# Antibody Fv design against a Phascolarctobacterium single-stranded DNA-binding protein

Target sequence: MNTIYLEGRLVKEPDIIWTESGICIANFKIAENVYAGKDEEGKPKYEPIFHKCVAFGPEAEKIGNDSKKGRIYKIKGTIIPNNYINKEGKKIYDFKFKAEFIEFGALPKQKTEKQPGKKEQAA

Starting Fv, with each chain numbered sequentially: VH: QVQLVQSGAEVKKPGASVKVSCKASGYTFLHFYIQWVRQAPGQGLEWMGEIKPKNGKTEYTENFKDRVTMTRDTSTSTVYMELSSLRSEDTAVYYCARAVGVSRSQRALDVWGQGTLVTVSS VL: DIQMTQSPSSLSASVGDRVTITCGASENIDKGVNWYQQKPGKAPKLLIYGTDNLRDGVPSRFSGSGSGTDFTLTISSLQPEDFATYYCQNAEKRRITFGQGTKVEIK

In silico complex, binder last:
Amino acid sequence: MNTIYLEGRLVKEPDIIWTESGICIANFKIAENVYAGKDEEGKPKYEPIFHKCVAFGPEAEKIGNDSKKGRIYKIKGTIIPNNYINKEGKKIYDFKFKAEFIEFGALPKQKTEKQPGKKEQAA
Amino acid sequence: QVQLVQSGAEVKKPGASVKVSCKASGYTFLHFYIQWVRQAPGQGLEWMGEIKPKNGKTEYTENFKDRVTMTRDTSTSTVYMELSSLRSEDTAVYYCARAVGVSRSQRALDVWGQGTLVTVSS
Amino acid sequence: DIQMTQSPSSLSASVGDRVTITCGASENIDKGVNWYQQKPGKAPKLLIYGTDNLRDGVPSRFSGSGSGTDFTLTISSLQPEDFATYYCQNAEKRRITFGQGTKVEIK
Repeated sequence: MNTIYLEGRLVKEPDIIWTESGICIANFKIAENVYAGKDEEGKPKYEPIFHKCVAFGPEAEKIGNDSKKGRIYKIKGTIIPNNYINKEGKKIYDFKFKAEFIEFGALPKQKTEKQPGKKEQAA
Repeated sequence: QVQLVQSGAEVKKPGASVKVSCKASGYTFLHFYIQWVRQAPGQGLEWMGEIKPKNGKTEYTENFKDRVTMTRDTSTSTVYMELSSLRSEDTAVYYCARAVGVSRSQRALDVWGQGTLVTVSS
Repeated sequence: DIQMTQSPSSLSASVGDRVTITCGASENIDKGVNWYQQKPGKAPKLLIYGTDNLRDGVPSRFSGSGSGTDFTLTISSLQPEDFATYYCQNAEKRRITFGQGTKVEIK
């Protein structure tokens, strides 16, 4: 048994799909900006860590209804296996966050474009 | 009961546009992506793109992104695919299909429209 | 993009024969293959999803197997209604790619 708390900004609109039986599935990614030392001018440097997430049922529907890129998501859930066979045929042991409870936080202050390493403005 | 019904066959000249409709019934329209697949005579299946009915967002394959526009009308549960600047090689049957999730990340096309033949000739 | 390569492109078989169609992926896609049947003048029909899961209402003579890059559709005892073209599809990526198809004809 495990419990994970994660807070970060939604990277892009979640991938929402429904099963034939009516179960909603949301796949999404959260960016956590982590302190990474100082830049050449002595100012704090932050780099993103990306977390792969999945939600099912009512929580997935809630995410689908709030698809605002850059919004803070506060997630409580569990680490689950995300193992796969890579393109070289090796089994990769990976994990994903299963979001069981989601609380929405601050909205983004302005629209952001995809740029590696760029920090988003805080709400 | 789940059904996708497409508009009828069309004959077009090179340079024209065509707009094919796909009316959904028997399920919650806003839940499921609709994908478009075409098939030239005697050829295989070619994926063109998809639309999310809930918000109208689209994704197109590179080959079509400059010529295709997919839209939807939520009040009539209908999606549309418009292909512009038609050429003779665009002669094909155009299918719409409902995408369902079959696992966390996998999808399948479980219900298909009957197809719409678009013929492009001089 | 992931290329899906089917083999053979066509085959001739008799009623009662065991038929095997293969599909190769250009990258490892684990078990992310769907199979479709298409009869002349008709839309494709989903038979198998996720490599080996039969869709409800599909006869048990159809089966799928494989993982990684190599996948197989098998018809254990061919019936008259099984003469059609079969397509594999990559299910693991948002961008859909199909194999070129395998036509199964009556001998």

All structures and binding outcomes here come from prediction rather than measurement.

## Heavy CDR1 and CDR3

With heavy His31Phe, the parent sequence is predicted to remain the better binder. His31, in CDR1, rests against target Trp18, while the variant cannot be placed reliably on the target. Phenylalanine might seem a natural partner for tryptophan, but this position may need a side chain with some polar character.

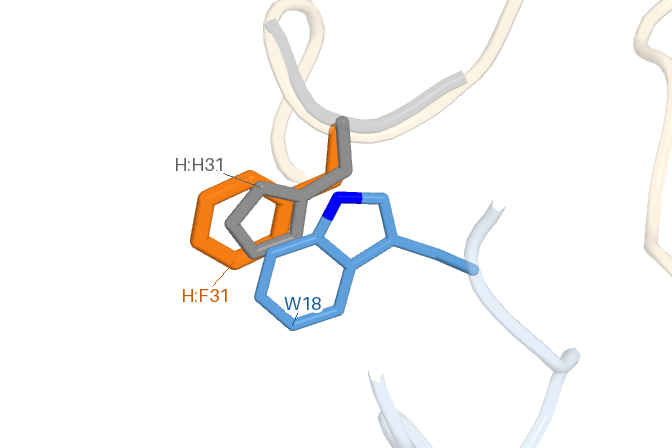
Heavy His31Phe laid onto the parent's pose beside target Trp18, with the old side chain gray, the new one orange and target residues blue. These views use one predicted model apiece and draw its polar contacts as dashes; the description keeps to bonds found in a majority of the models.

For heavy His31Arg + Ser105Glu, the binding outlook is likely positive. Arg31 keeps the contact with target Trp18. In CDR3, Ser105 only grazes target Asn27, whereas the longer, acidic Glu105 lies against it and forms a salt bridge with target Lys96. Elsewhere, heavy Arg104 trades target Phe56 for Ile80, and heavy Lys54 loses its hydrogen bond to target Asn65. The salt bridge is a plausible source of the gain, though neither replacement is tested alone. This variant becomes the parent sequence.

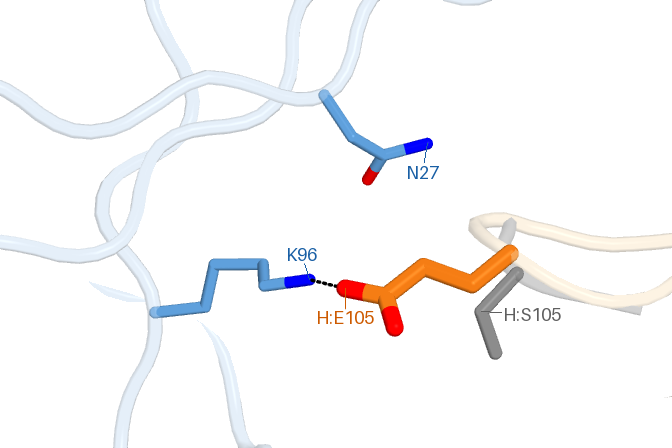
Heavy Ser105Glu with target Asn27 and Lys96.

Under heavy Asp110Leu, the predicted interaction is strongly disfavoured. Asp110 sits at the base of CDR3 near target Glu20, so removing its charge might be expected to ease repulsion, yet no dependable pose emerges. The target contacts do not explain this; the aspartate may help support the loop itself.

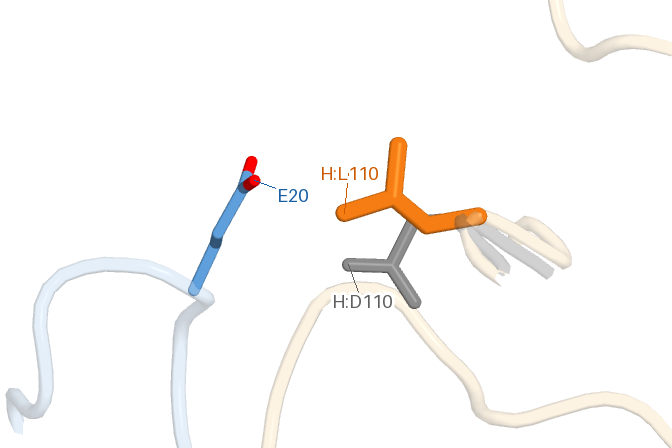
Heavy Asp110Leu laid onto the parent's pose near target Glu20.

If heavy Gly101Lys is made, the parent sequence is expected to be by far the better binder. Gly101, in CDR3, forms a backbone-to-backbone hydrogen bond with target Trp18, and the lysine variant has no trustworthy placement. Such a bond brings the main chains close, probably leaving too little room for a long, charged side chain.

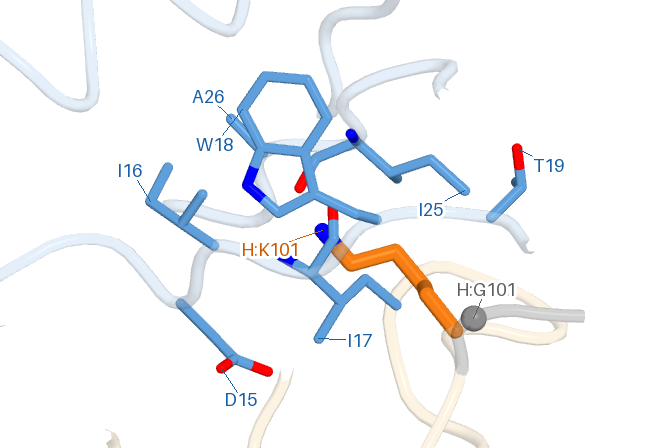
Heavy Gly101Lys laid onto the parent's pose, with target Asp15 through Thr19, Ile25 and Ala26.

## Light CDR1 and the surroundings of target Trp18 and Glu20

The binding outlook for light Asp30Asn is likely neutral. Asp30, in CDR1, just brushes target Asn83, while Asn30 meets target Tyr84 and hydrogen bonds to the backbone of Ile85. Heavy Arg104 regains target Phe56 but loses a hydrogen bond to target Asn82, and heavy Glu105 slips off target Asn27. These shifts may cancel out, and the parent sequence stays.

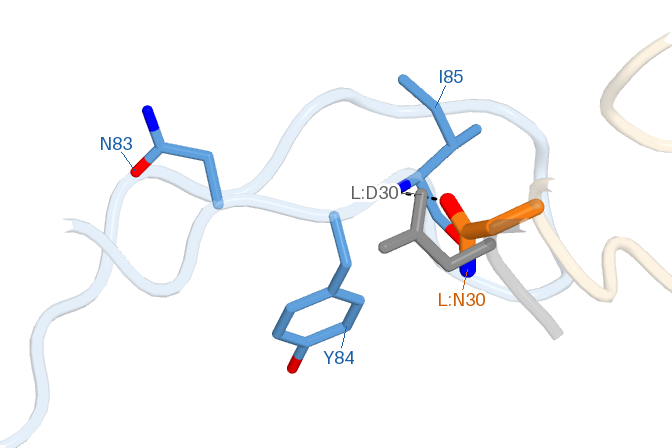
Light Asp30Asn with target Asn83, Tyr84 and Ile85.

In the heavy Arg98Ile variant, modelled interaction with the target is heavily disfavoured. Arg98 makes only marginal contact with target Glu20, too little to explain why the variant's pose becomes uncertain. An arginine at the start of CDR3 often pairs with an aspartate at the loop's other end, so this result and that of heavy Asp110Leu may both reflect a disturbed loop base.

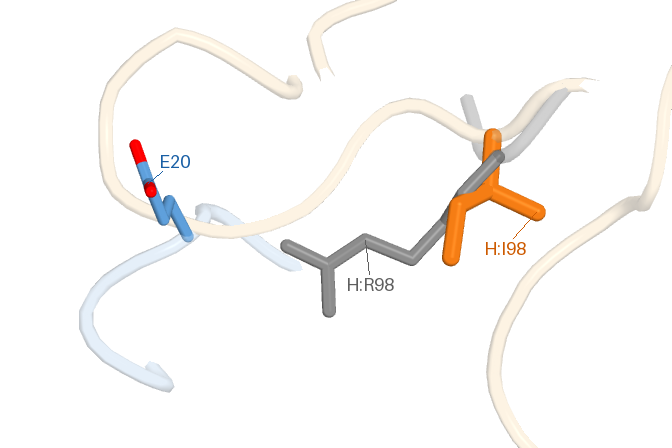
Heavy Arg98Ile laid onto the parent's pose near target Glu20.

With heavy Phe32Tyr, the parent sequence is predicted to be outperformed. The CDR1 ring stays against target Trp18, and tyrosine also contacts target Thr19 and hydrogen bonds to its backbone. Heavy Lys52 gains a hydrogen bond to the backbone of target Ile16. The added hydroxyl appears to satisfy a polar group on the target strand without sacrificing aromatic contact. Tyr32 is carried forward.

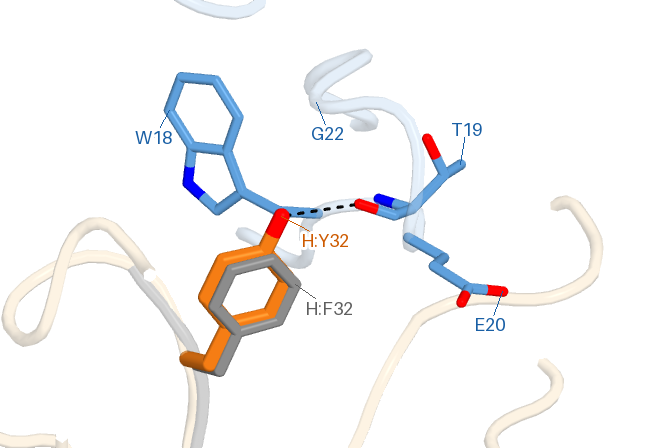
Heavy Phe32Tyr with target Trp18, Thr19, Glu20 and Gly22.

Heavy Lys57Tyr + Gly101Val has a strongly negative predicted binding outlook. In the parent sequence, Lys57 of CDR2 forms a salt bridge with target Glu13 and Gly101 bonds to the Trp18 backbone; the variant finds no reliable pose. Tyrosine cannot supply the charge, and branched valine may crowd the strand, so either could be responsible.

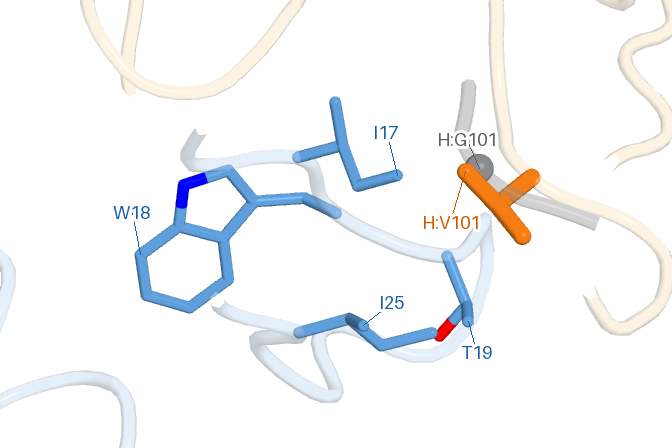
Heavy Gly101Val with target Ile17, Trp18, Thr19 and Ile25.

## The light chain loops and their heavy chain neighbours

Under light Lys93Asn, predicted binding is essentially unaffected. Lys93, in CDR3, lies against target Asp15, which the shorter asparagine scarcely reaches. The charges are complementary, but this contact is not a salt bridge and seems to contribute little. The parent sequence is retained.

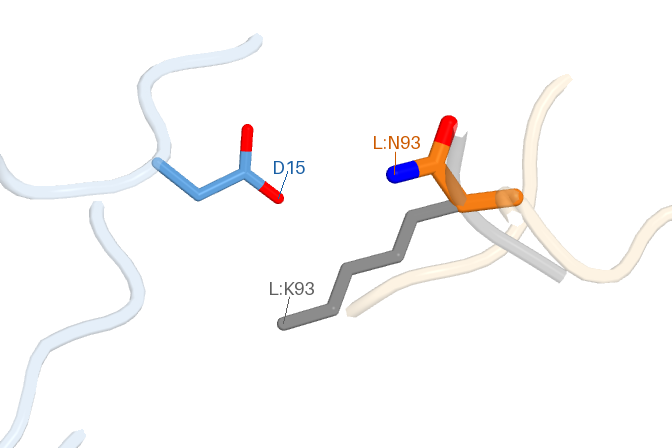
Light Lys93Asn with target Asp15.

If heavy Lys52Asn + light Asn28Gln goes ahead, the parent sequence is expected to be roughly matched. Heavy position 52, in CDR2, loses its hydrogen bond to the target Ile16 backbone and makes no lasting contact. Light Gln28, in CDR1, still touches target Ile85 but gives up the bond to its backbone, and exchanges target Asn86 for Lys87 and Gly89. Light Asp30 now takes up target Tyr84 and the Ile85 backbone, while heavy Lys54 bonds to target Asn65 and heavy Arg104 leaves target Ile80. The contacts seem merely redistributed, and neither replacement is kept.

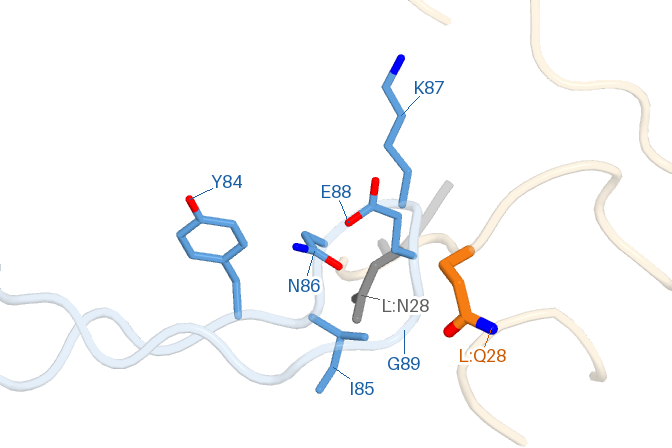
Light Asn28Gln with target Tyr84 through Gly89.

For heavy Gly101Asp + light Arg55Trp, the computed binding outlook is sharply negative. Light Arg55, in CDR2, forms a salt bridge with target Glu20 that tryptophan cannot reproduce, and aspartate brings bulk and charge to the close backbone contact with target Trp18. No credible pose results, and the two effects cannot be separated.

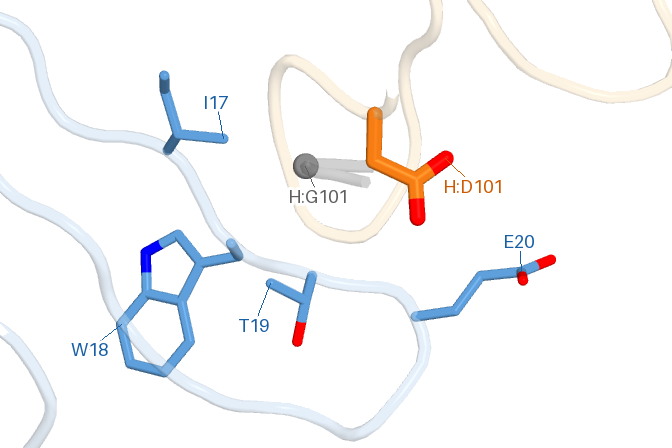
Heavy Gly101Asp with target Ile17, Trp18, Thr19 and Glu20.

## The heavy chain against the target strands

In the heavy Arg104Pro variant, interaction with the target is predicted to be favoured. Arg104, in CDR3, contacts target Val54 and Ile80 and hydrogen bonds to the backbone of Pro81. Proline gives up Ile80 and Pro81 but settles against target Ile25, Val54 and Phe56, and the backbone hydrogen bond to target Asn27 survives. A compact nonpolar ring probably suits this hydrophobic patch better than a flexible cation, and it may also stiffen the loop. Pro104 joins the parent sequence.

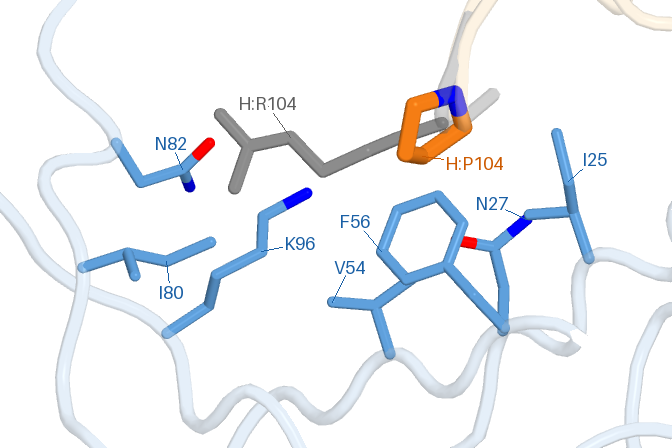
Heavy Arg104Pro with target residues including Ile25, Asn27, Val54, Phe56 and Ile80.

With heavy Arg31Asp + Tyr32Ala, the parent sequence is modelled as much the better binder. Both original side chains lie against target Trp18, and Tyr32 also bonds to the Thr19 backbone. The variant cannot be positioned with any certainty. Shortening both probably leaves the tryptophan uncovered, though the share of each replacement is unknown.

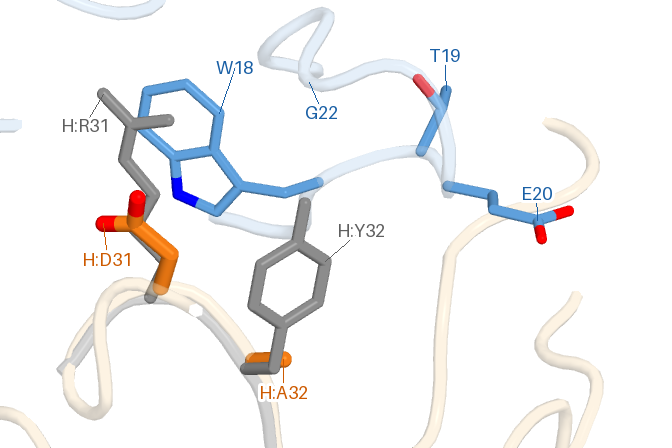
Heavy Arg31Asp + Tyr32Ala laid onto the parent's pose, with target Trp18, Thr19, Glu20 and Gly22.

The binding outlook for heavy Gly101Ala + light Arg55Lys is likely positive. Ala101 keeps the backbone bond to target Trp18 and adds contacts with target Ile17 and Thr19, while light Lys55 preserves the salt bridge with target Glu20. Heavy Tyr32 also closes on target Thr19, and light Asp30 engages target Tyr84 and the Ile85 backbone. A methyl group may fill a space too tight for lysine, valine or aspartate, although the gain belongs to the pair. Both replacements are carried forward.

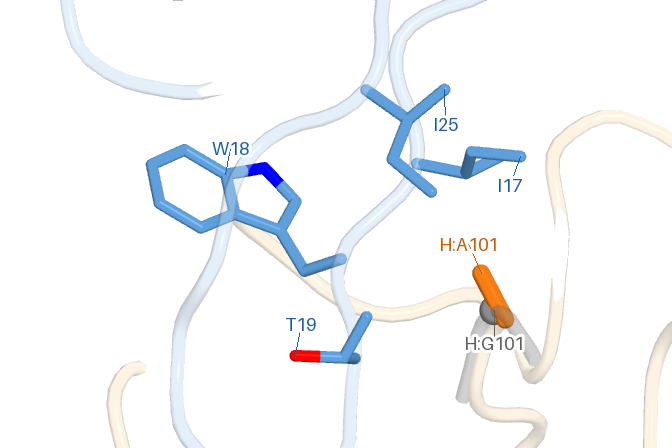
Heavy Gly101Ala with target Ile17, Trp18, Thr19 and Ile25.

## Light CDR1 at target Tyr84 and Ile85, and heavy CDR1

Under light Asn28Asp + Asp30Tyr, the modelled interaction is disfavoured. Asp28 keeps target Ile85 but loses Gly89. Tyr30 touches target Asn83 and Tyr84 but lacks the hydrogen bond that Asp30 makes to the Ile85 backbone. The larger ring may not make up for these losses, and the parent sequence stands.

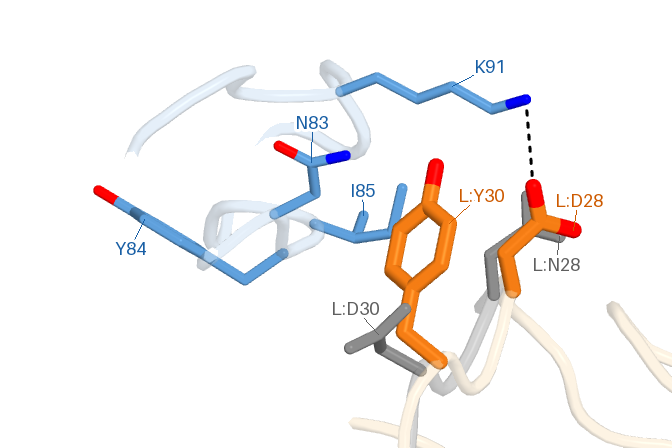
Light Asn28Asp + Asp30Tyr with target Asn83, Tyr84, Ile85 and Lys91, the parent laid onto the variant's pose.

If heavy Arg31His + light Asp30Asn is introduced, the parent sequence is predicted to be about equalled. His31 meets target Trp18 as arginine does, and Asn30 keeps both the target Tyr84 contact and the Ile85 backbone bond. Light Asn28 adds a hydrogen bond to the backbone of target Asn86, without evident benefit. Neither position seems to depend on its charge, and the parent sequence is unchanged.

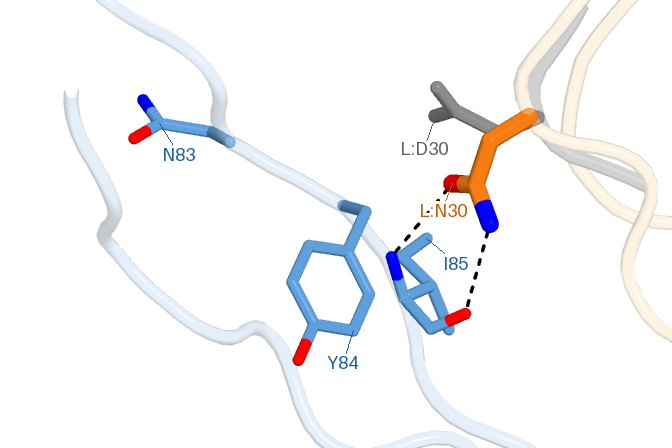
Light Asp30Asn with target Asn83, Tyr84 and Ile85.

## The whole interface

The best design combines heavy His31Arg + Phe32Tyr + Gly101Ala + Arg104Pro + Ser105Glu with light Arg55Lys. It is predicted to bind far better than the starting Fv, and its interface is modelled with confidence.

Final Fv: VH: QVQLVQSGAEVKKPGASVKVSCKASGYTFLRYYIQWVRQAPGQGLEWMGEIKPKNGKTEYTENFKDRVTMTRDTSTSTVYMELSSLRSEDTAVYYCARAVAVSPEQRALDVWGQGTLVTVSS VL: DIQMTQSPSSLSASVGDRVTITCGASENIDKGVNWYQQKPGKAPKLLIYGTDNLKDGVPSRFSGSGSGTDFTLTISSLQPEDFATYYCQNAEKRRITFGQGTKVEIK

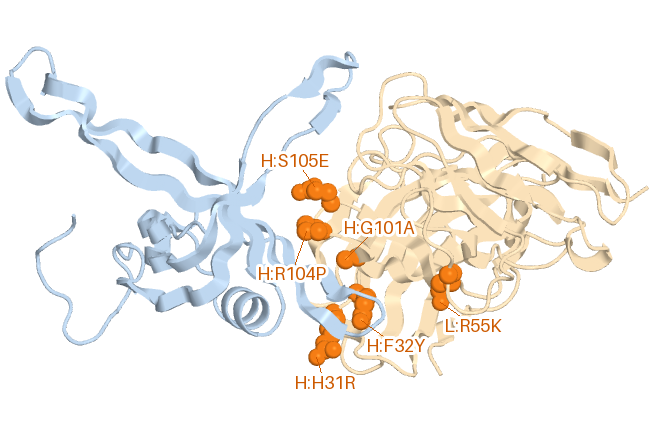
The final complex, with the target pale blue, the binder pale orange and side chains that differ from the start as orange spheres.

The predictions favour a close fit along the target strand from Asp15 to Thr19. Heavy position 101 needs a very small residue, alanine or glycine, bonded through its backbone to target Trp18. That tryptophan is best covered by tyrosine at heavy 32, which also bonds to the Thr19 backbone, and by arginine or histidine at heavy 31. The hydrophobic patch of target Ile25, Val54 and Phe56 suits proline at heavy 104.

Around this core, the favoured design pairs opposite charges: heavy Glu105 with target Lys96, heavy Arg107 with target Asp15, and light Lys55 with target Glu20. At light 30, a short polar residue, aspartate or asparagine, can reach the target Ile85 backbone.

The predictions argue against anything larger than alanine at heavy 101, phenylalanine at heavy 31, and shortening heavy 31 and 32 together. They also disfavour hydrophobic replacements of heavy Arg98 or Asp110, however dispensable their target contacts look. Variants that remove the positive charge at heavy 57 or light 55, or put tyrosine at light 30, also fare worse, though each carries another replacement that may be the cause.